Engineer: The target is an IS200/IS605 family transposase: MGHSYSRHYVHIVFATKYRRKLIHPGEMEAGLHAYMAGIINNRHGFAKKINGIADHIHILADLKRDTSVAALVQDVKSYSSRWVNRHYAVPGKFRWQEGYGVFSVNPMGVGRVVRYIERQKEHHRQIIFETEYVALLKKHRIQFDENDLWD

The starting minibinder is: METKVTIAAETADRMLQAGIPFAAFVRGDGTADAVFEGMTQEEVLELLREFASEETIRKYVRFQ

Analyst: All structures and binding changes here are computed predictions, not measurements.

Engineer: Binder F25, in strand 2, rests against target G99, Y100 and L149, while K59 has no steady contact. Does F25->Y + K59->E reduce binding?

Analyst: No, predicted binding increases greatly, and this mutant becomes the baseline. Y25 keeps that packing and adds hydrogen bonds to target Q97 and the L149 backbone. E59 has no steady partner, so the new hydroxyl probably explains the gain, though it isn't tested alone.

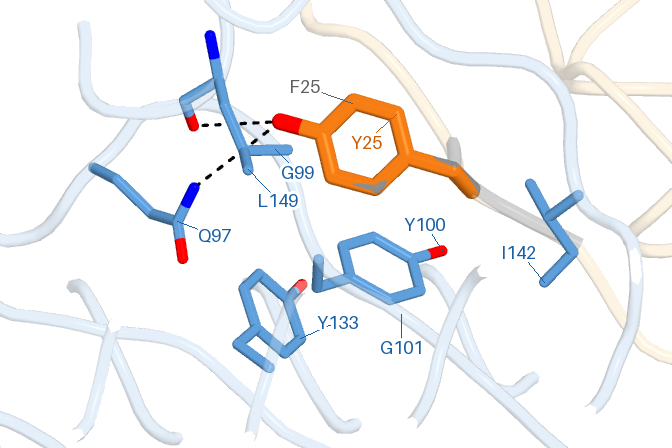
F25->Y near target Q97, Y100 and L149, with the old side chain gray, the new one orange and target residues blue. Throughout, dashed lines are the polar contacts of just the one model drawn; only those that persist from model to model count as bonds in the text.

Engineer: Binder P21 grazes target S104, and A23 sits against target F103, H140 and I142. What is the expected effect of P21->V + A23->M?

Analyst: It is expected to diminish binding. V21 packs against S104 and M23 keeps alanine's partners, but binder E37 loses a salt bridge to target R141. Methionine may be too bulky here.

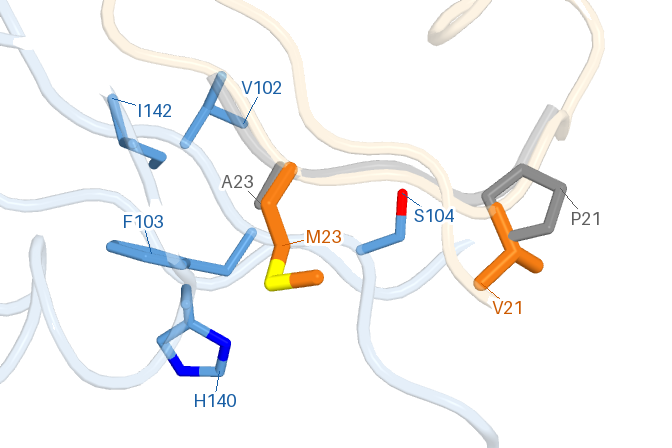
A23->M and P21->V near target F103, S104 and H140.

Engineer: Binder Q17 lies along target loop D66 to S68, Y25 bonds to target Q97 and L149, and Q64 touches target Q143. Is binding lost with Q17->F + Y25->R + Q64->E?

Analyst: Yes, predicted binding declines sharply. R25 gains a salt bridge to target D148, but tyrosine's hydrogen bonds disappear, F17 loses a backbone bond to D66, and E64 hardly reaches Q143. Any of these losses could contribute.

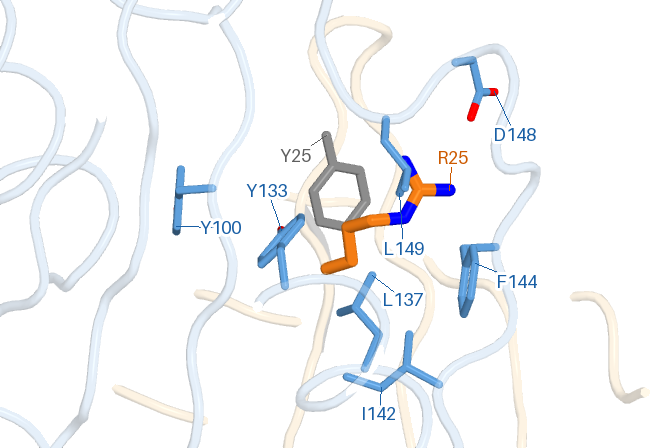
Y25->R near target L137, F144 and D148.

Engineer: In helix 1, binder D13 hydrogen-bonds to target S68 and the V69 and A70 backbone. Q17 meets the adjoining target loop, and I20 skims target S104. Does D13->N + Q17->M + I20->T reduce binding?

Analyst: Yes, the predicted reduction is large. Of those bonds, N13 keeps only the one to A70, and M17 loses the bond to target D66. Aspartate's charge probably suits the exposed backbone NH groups where the target helix begins.

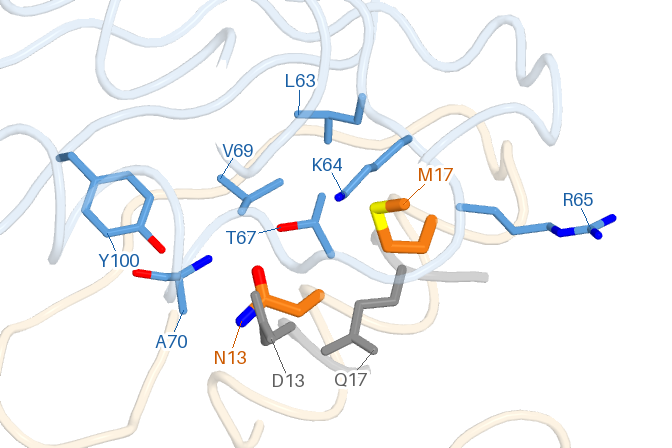
Q17->M and D13->N near target R65, T67 and A70.

Engineer: Binder F22 holds target S104 through backbone hydrogen bonds. What should F22->L do?

Analyst: It is expected to enhance binding, and becomes the baseline. The S104 bonds persist, binder Q17 gains a hydrogen bond to the target D66 backbone, and binder A23 leaves target I142. These shifts don't clearly explain the gain.

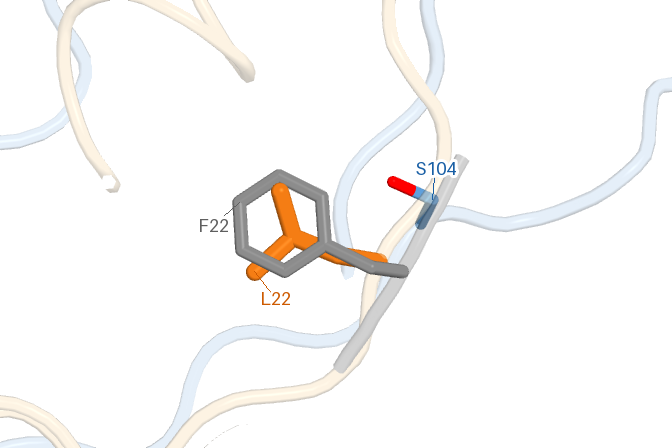
F22->L beside target S104.

Engineer: Binder K4 leans on target R141, and D13 caps the target helix at V69 and A70. Is binding lost with K4->R + D13->K?

Analyst: Yes, predicted binding falls steeply, leaving no reliable bound structure. A positive lysine plausibly clashes with the partial positive charge at that helix end, though R4 may contribute.

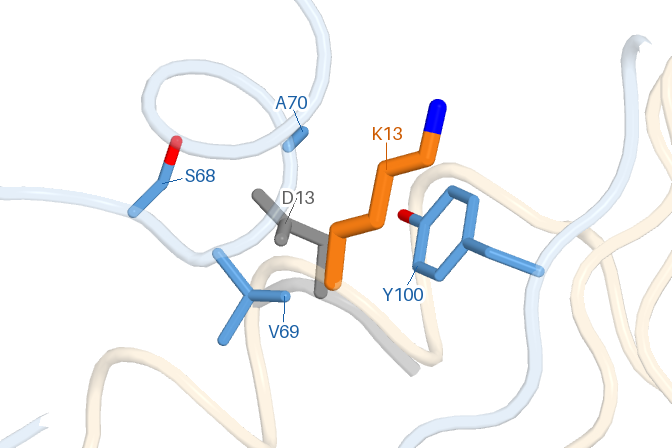
D13->K near target S68, V69 and A70.

Engineer: With binder K4 against target R141 and I20 just brushing target S104, does K4->Y + I20->Y reduce binding?

Analyst: Yes, it is predicted to reduce it greatly. The binder can't be placed with confidence, so contacts can't show which ring is poorly tolerated.

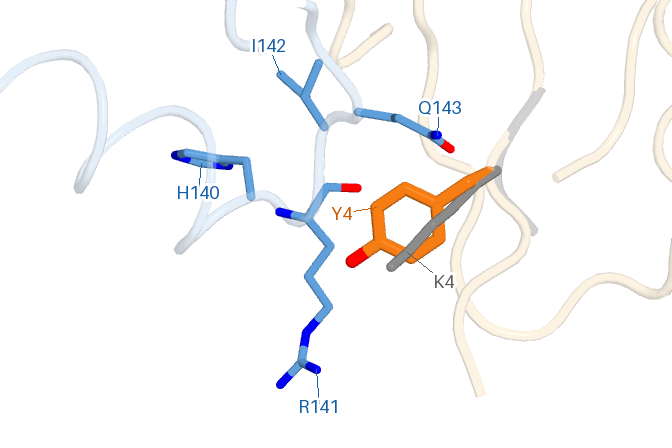
K4->Y, laid onto the earlier pose, near target H140 and R141.

Engineer: Binder I20 skims target S104, A24 pairs with the target V102 backbone, and Y25 nestles among target Y100, Y133, L137 and L149. What is expected from I20->L + A24->S + Y25->W?

Analyst: Much weaker predicted binding, with no dependable placement. Tryptophan is larger than tyrosine and lacks its hydroxyl, which may matter, but the substitutions can't be separated.

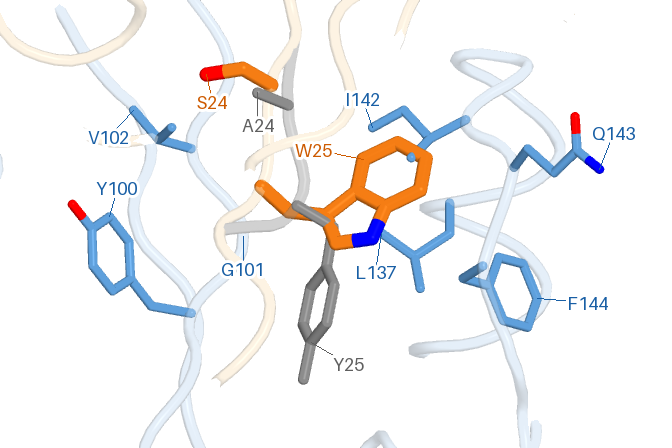
Y25->W and A24->S, laid onto the earlier pose, near target Y100, V102 and L137.

Engineer: Binder L16 touches target V69 and V102 and bonds through its backbone to target H8. Q64 hydrogen-bonds to target Q143. Is binding lost with L16->I + Q64->D?

Analyst: Yes, modelled binding declines. I16 packs against H8 and V102 but leaves V69, while the shorter D64 scarcely meets Q143. Either loss could be responsible.

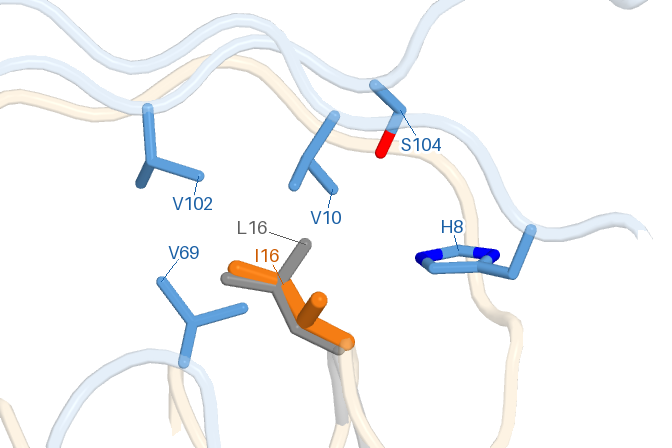
L16->I near target H8, V69 and V102.

Engineer: Binder Q17 follows target D66 to S68, and L22 pairs with target S104. Does Q17->T + L22->S reduce binding?

Analyst: Yes, predicted binding drops sharply. T17 gives up the loop for a backbone bond to target H8, S22 keeps only part of the S104 bonding, and binder L16 leaves target V69. Threonine may be too short to reach the loop.

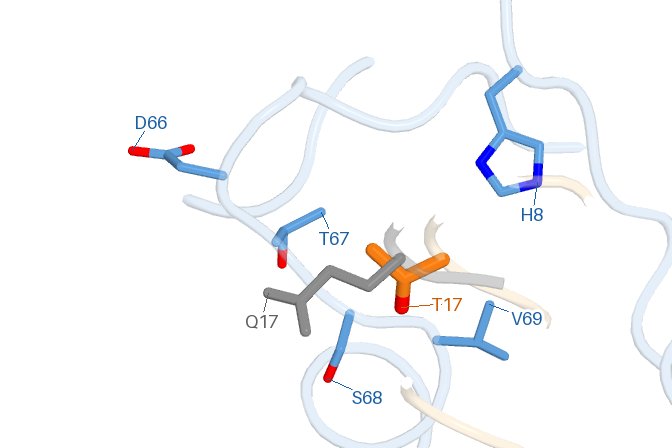
Q17->T near target H8, D66 and T67.

Engineer: Binder L22 and V26 pair with target S104 and Y100, and A23 meets target F103 and H140. What should L22->F + A23->Q + V26->A do?

Analyst: It is expected to diminish binding greatly, and the binding geometry is uncertain. It undoes the favorable leucine, while Q23 may crowd its site and A26 offers Y100 less surface.

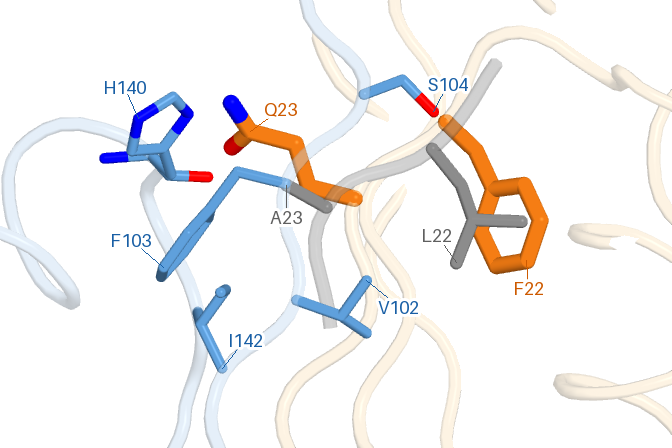
A23->Q and L22->F, laid onto the earlier pose, near target F103, S104 and H140.

Engineer: Binder D33, in strand 3, touches target Q143. Is binding lost with D33->L?

Analyst: Yes, it is predicted to decline. L33 adds contact with target I142, but binder Q64 loses its packing against Q143, which may outweigh the extra hydrophobic contact.

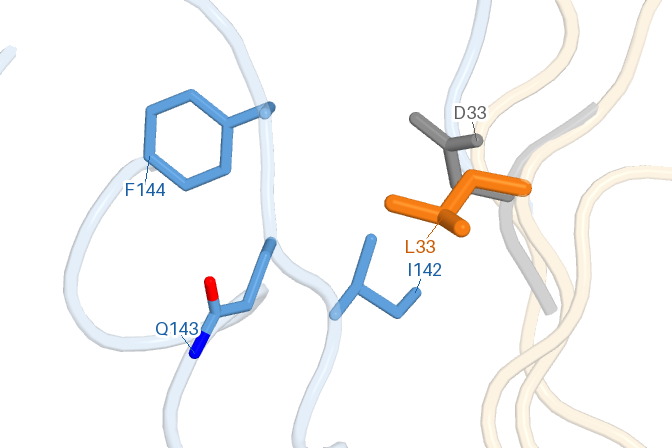
D33->L near target I142 and Q143.

Engineer: Binder A23 meets target F103 and H140, V26 lies against target Y100, and G28 grazes target E98 and G99. Does A23->G + V26->A + G28->I reduce binding?

Analyst: Yes, the modelled loss is large, with no trustworthy complex. Trimming the strand's side chains may loosen it, and the following loop may need glycine's flexibility.

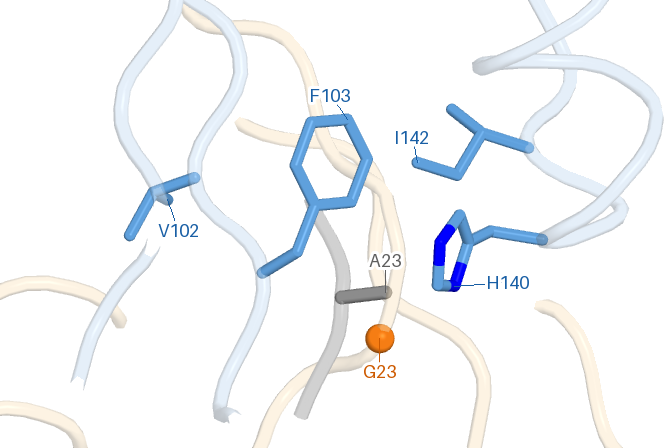
A23->G, laid onto the earlier pose, near target F103 and H140.

Engineer: Binder L16 sits against target V69 and V102. What is the expected effect of L16->W?

Analyst: Essentially no effect on binding is expected, so the baseline stays. W16 keeps both partners and also rests on target H8, suggesting room for a larger hydrophobic group.

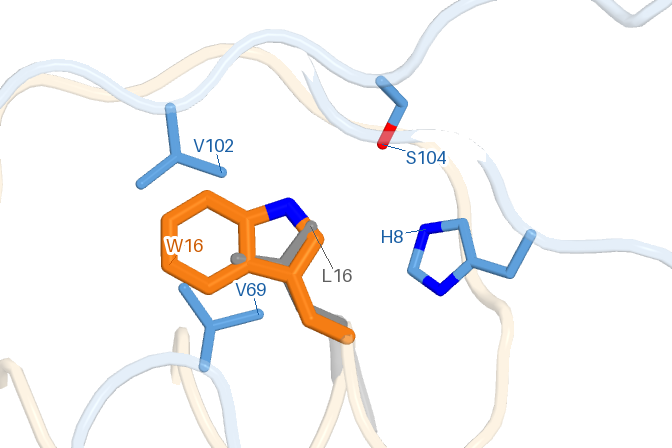
L16->W near target H8, V69 and V102.

Engineer: Binder E2 forms a salt bridge with target R141, and D33 touches target Q143. Is binding lost with E2->R + D33->S?

Analyst: No, predicted binding is preserved, though the mutant isn't kept. R2 puts like charge near R141, but R2 and S33 bond to the target backbone at K139 and Q143 respectively, perhaps compensating.

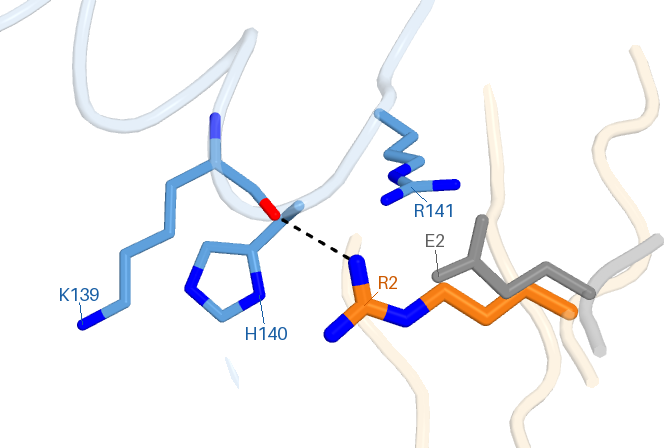
E2->R near target K139 and R141.

Engineer: Binder T6 and E10 have no lasting target contacts, and L22 pairs with target S104. Does T6->V + E10->K + L22->V reduce binding?

Analyst: No, predicted binding increases, and this becomes the baseline. Contacts at these positions are unchanged. Valine's preference for strands might steady the binder, but no single substitution can take the credit.

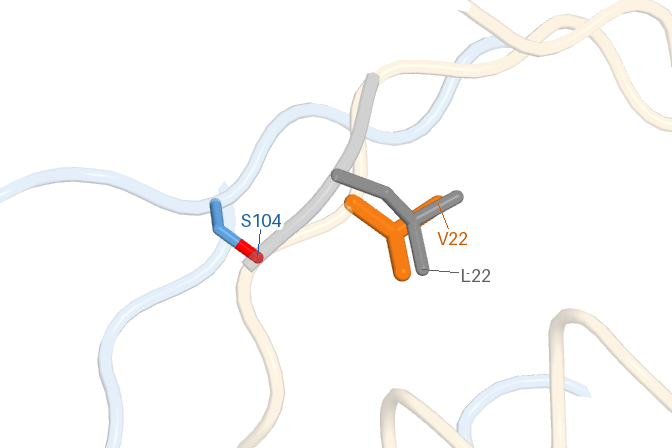
L22->V beside target S104.

Engineer: Binder V26 pairs with target Y100, and Q64 rests on target Q143. What should V26->I + Q64->N do?

Analyst: Binding is expected to stay about level, so the baseline stands. Both keep their partners, while I26 adds contact with target V102 and N64 hydrogen-bonds to Q143. Similar side chains seem tolerated here.

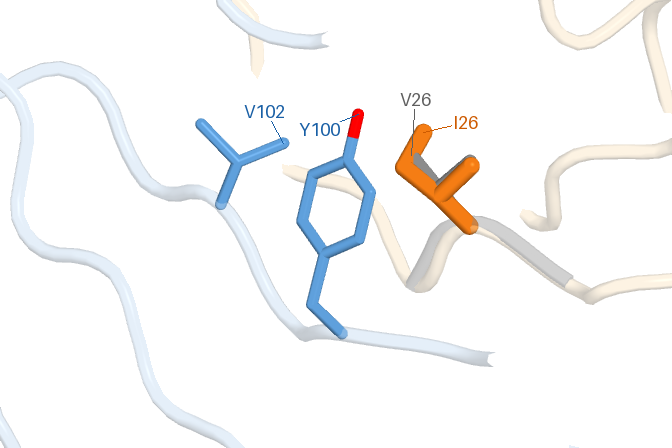
V26->I near target Y100 and V102.

Engineer: Binder D13 caps the target helix, L16 touches target H8, V69 and V102, and V35 meets target R141 and I142. Is binding lost with D13->Q + L16->F + V35->T?

Analyst: Yes, computed binding declines greatly, with no convincing bound arrangement. Since position 16 accepts tryptophan, losing aspartate or making position 35 polar seems the likelier cause.

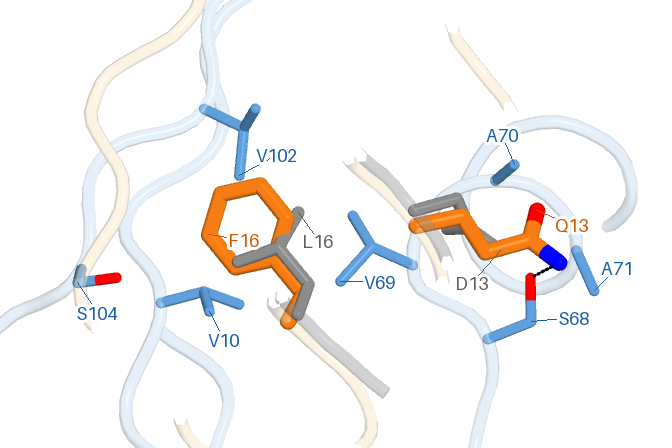
L16->F and D13->Q near target S68, V69 and V102.

Engineer: Binder D13 bonds to target S68, V69 and A70. Does D13->T alone reduce binding?

Analyst: Yes, the predicted reduction is large. T13 merely touches A70 and makes none of those hydrogen bonds. This isolates position 13 and supports the inference that its helix cap is important.

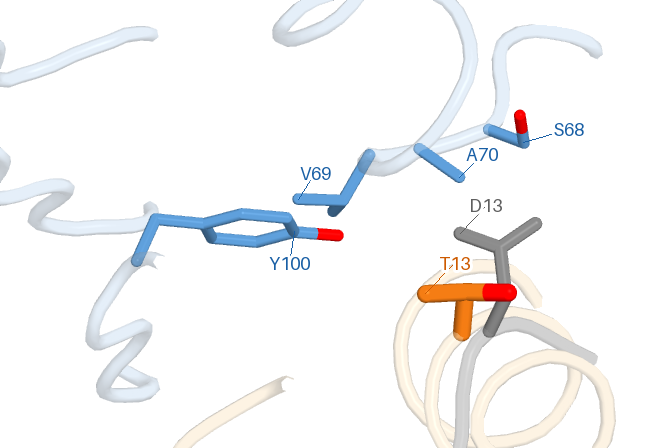
D13->T near target S68, V69 and A70.

Engineer: Which design is best overall?

Analyst: The one carrying T6->V + E10->K + F22->V + F25->Y + K59->E has a confidently modelled interface and far better predicted binding than the start: METKVVIAAKTADRMLQAGIPVAAYVRGDGTADAVFEGMTQEEVLELLREFASEETIREYVRFQ

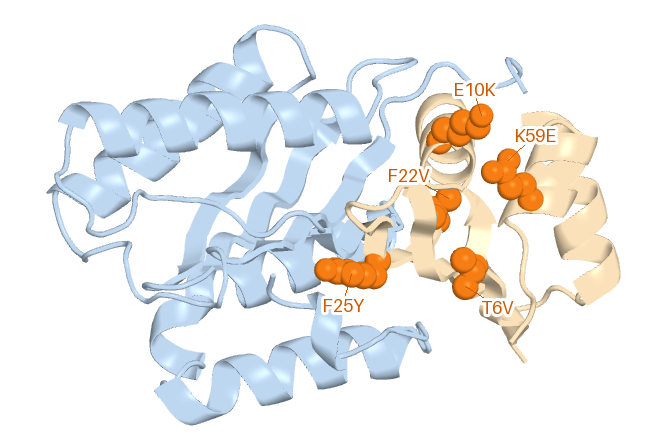
The final complex, with the target pale blue, the binder pale orange and changed side chains as orange spheres.

Engineer: What does this target want from a binder?

Analyst: The predictions favor a strand whose backbone at positions 22, 24 and 26 pairs with target S104, V102 and Y100. Along it they favor valine or leucine at 22, a small alanine at 23, valine or isoleucine at 26, and tyrosine at 25, combining ring packing with hydrogen bonds to target Q97 and L149.

On the binder's helix, they favor aspartate at 13 to cap the target helix, leucine or tryptophan at 16 to cover target V69 and V102, and glutamine at 17 along the target's D66 loop. The edge near target R141 and Q143 accepts some polar exchanges.

The clearest things to avoid are replacing binder D13 and putting leucine at 33. Mutants with several substitutions also argue, less directly, against bulk at 23, arginine or tryptophan at 25, alanine at 26 and an acidic side chain at 64.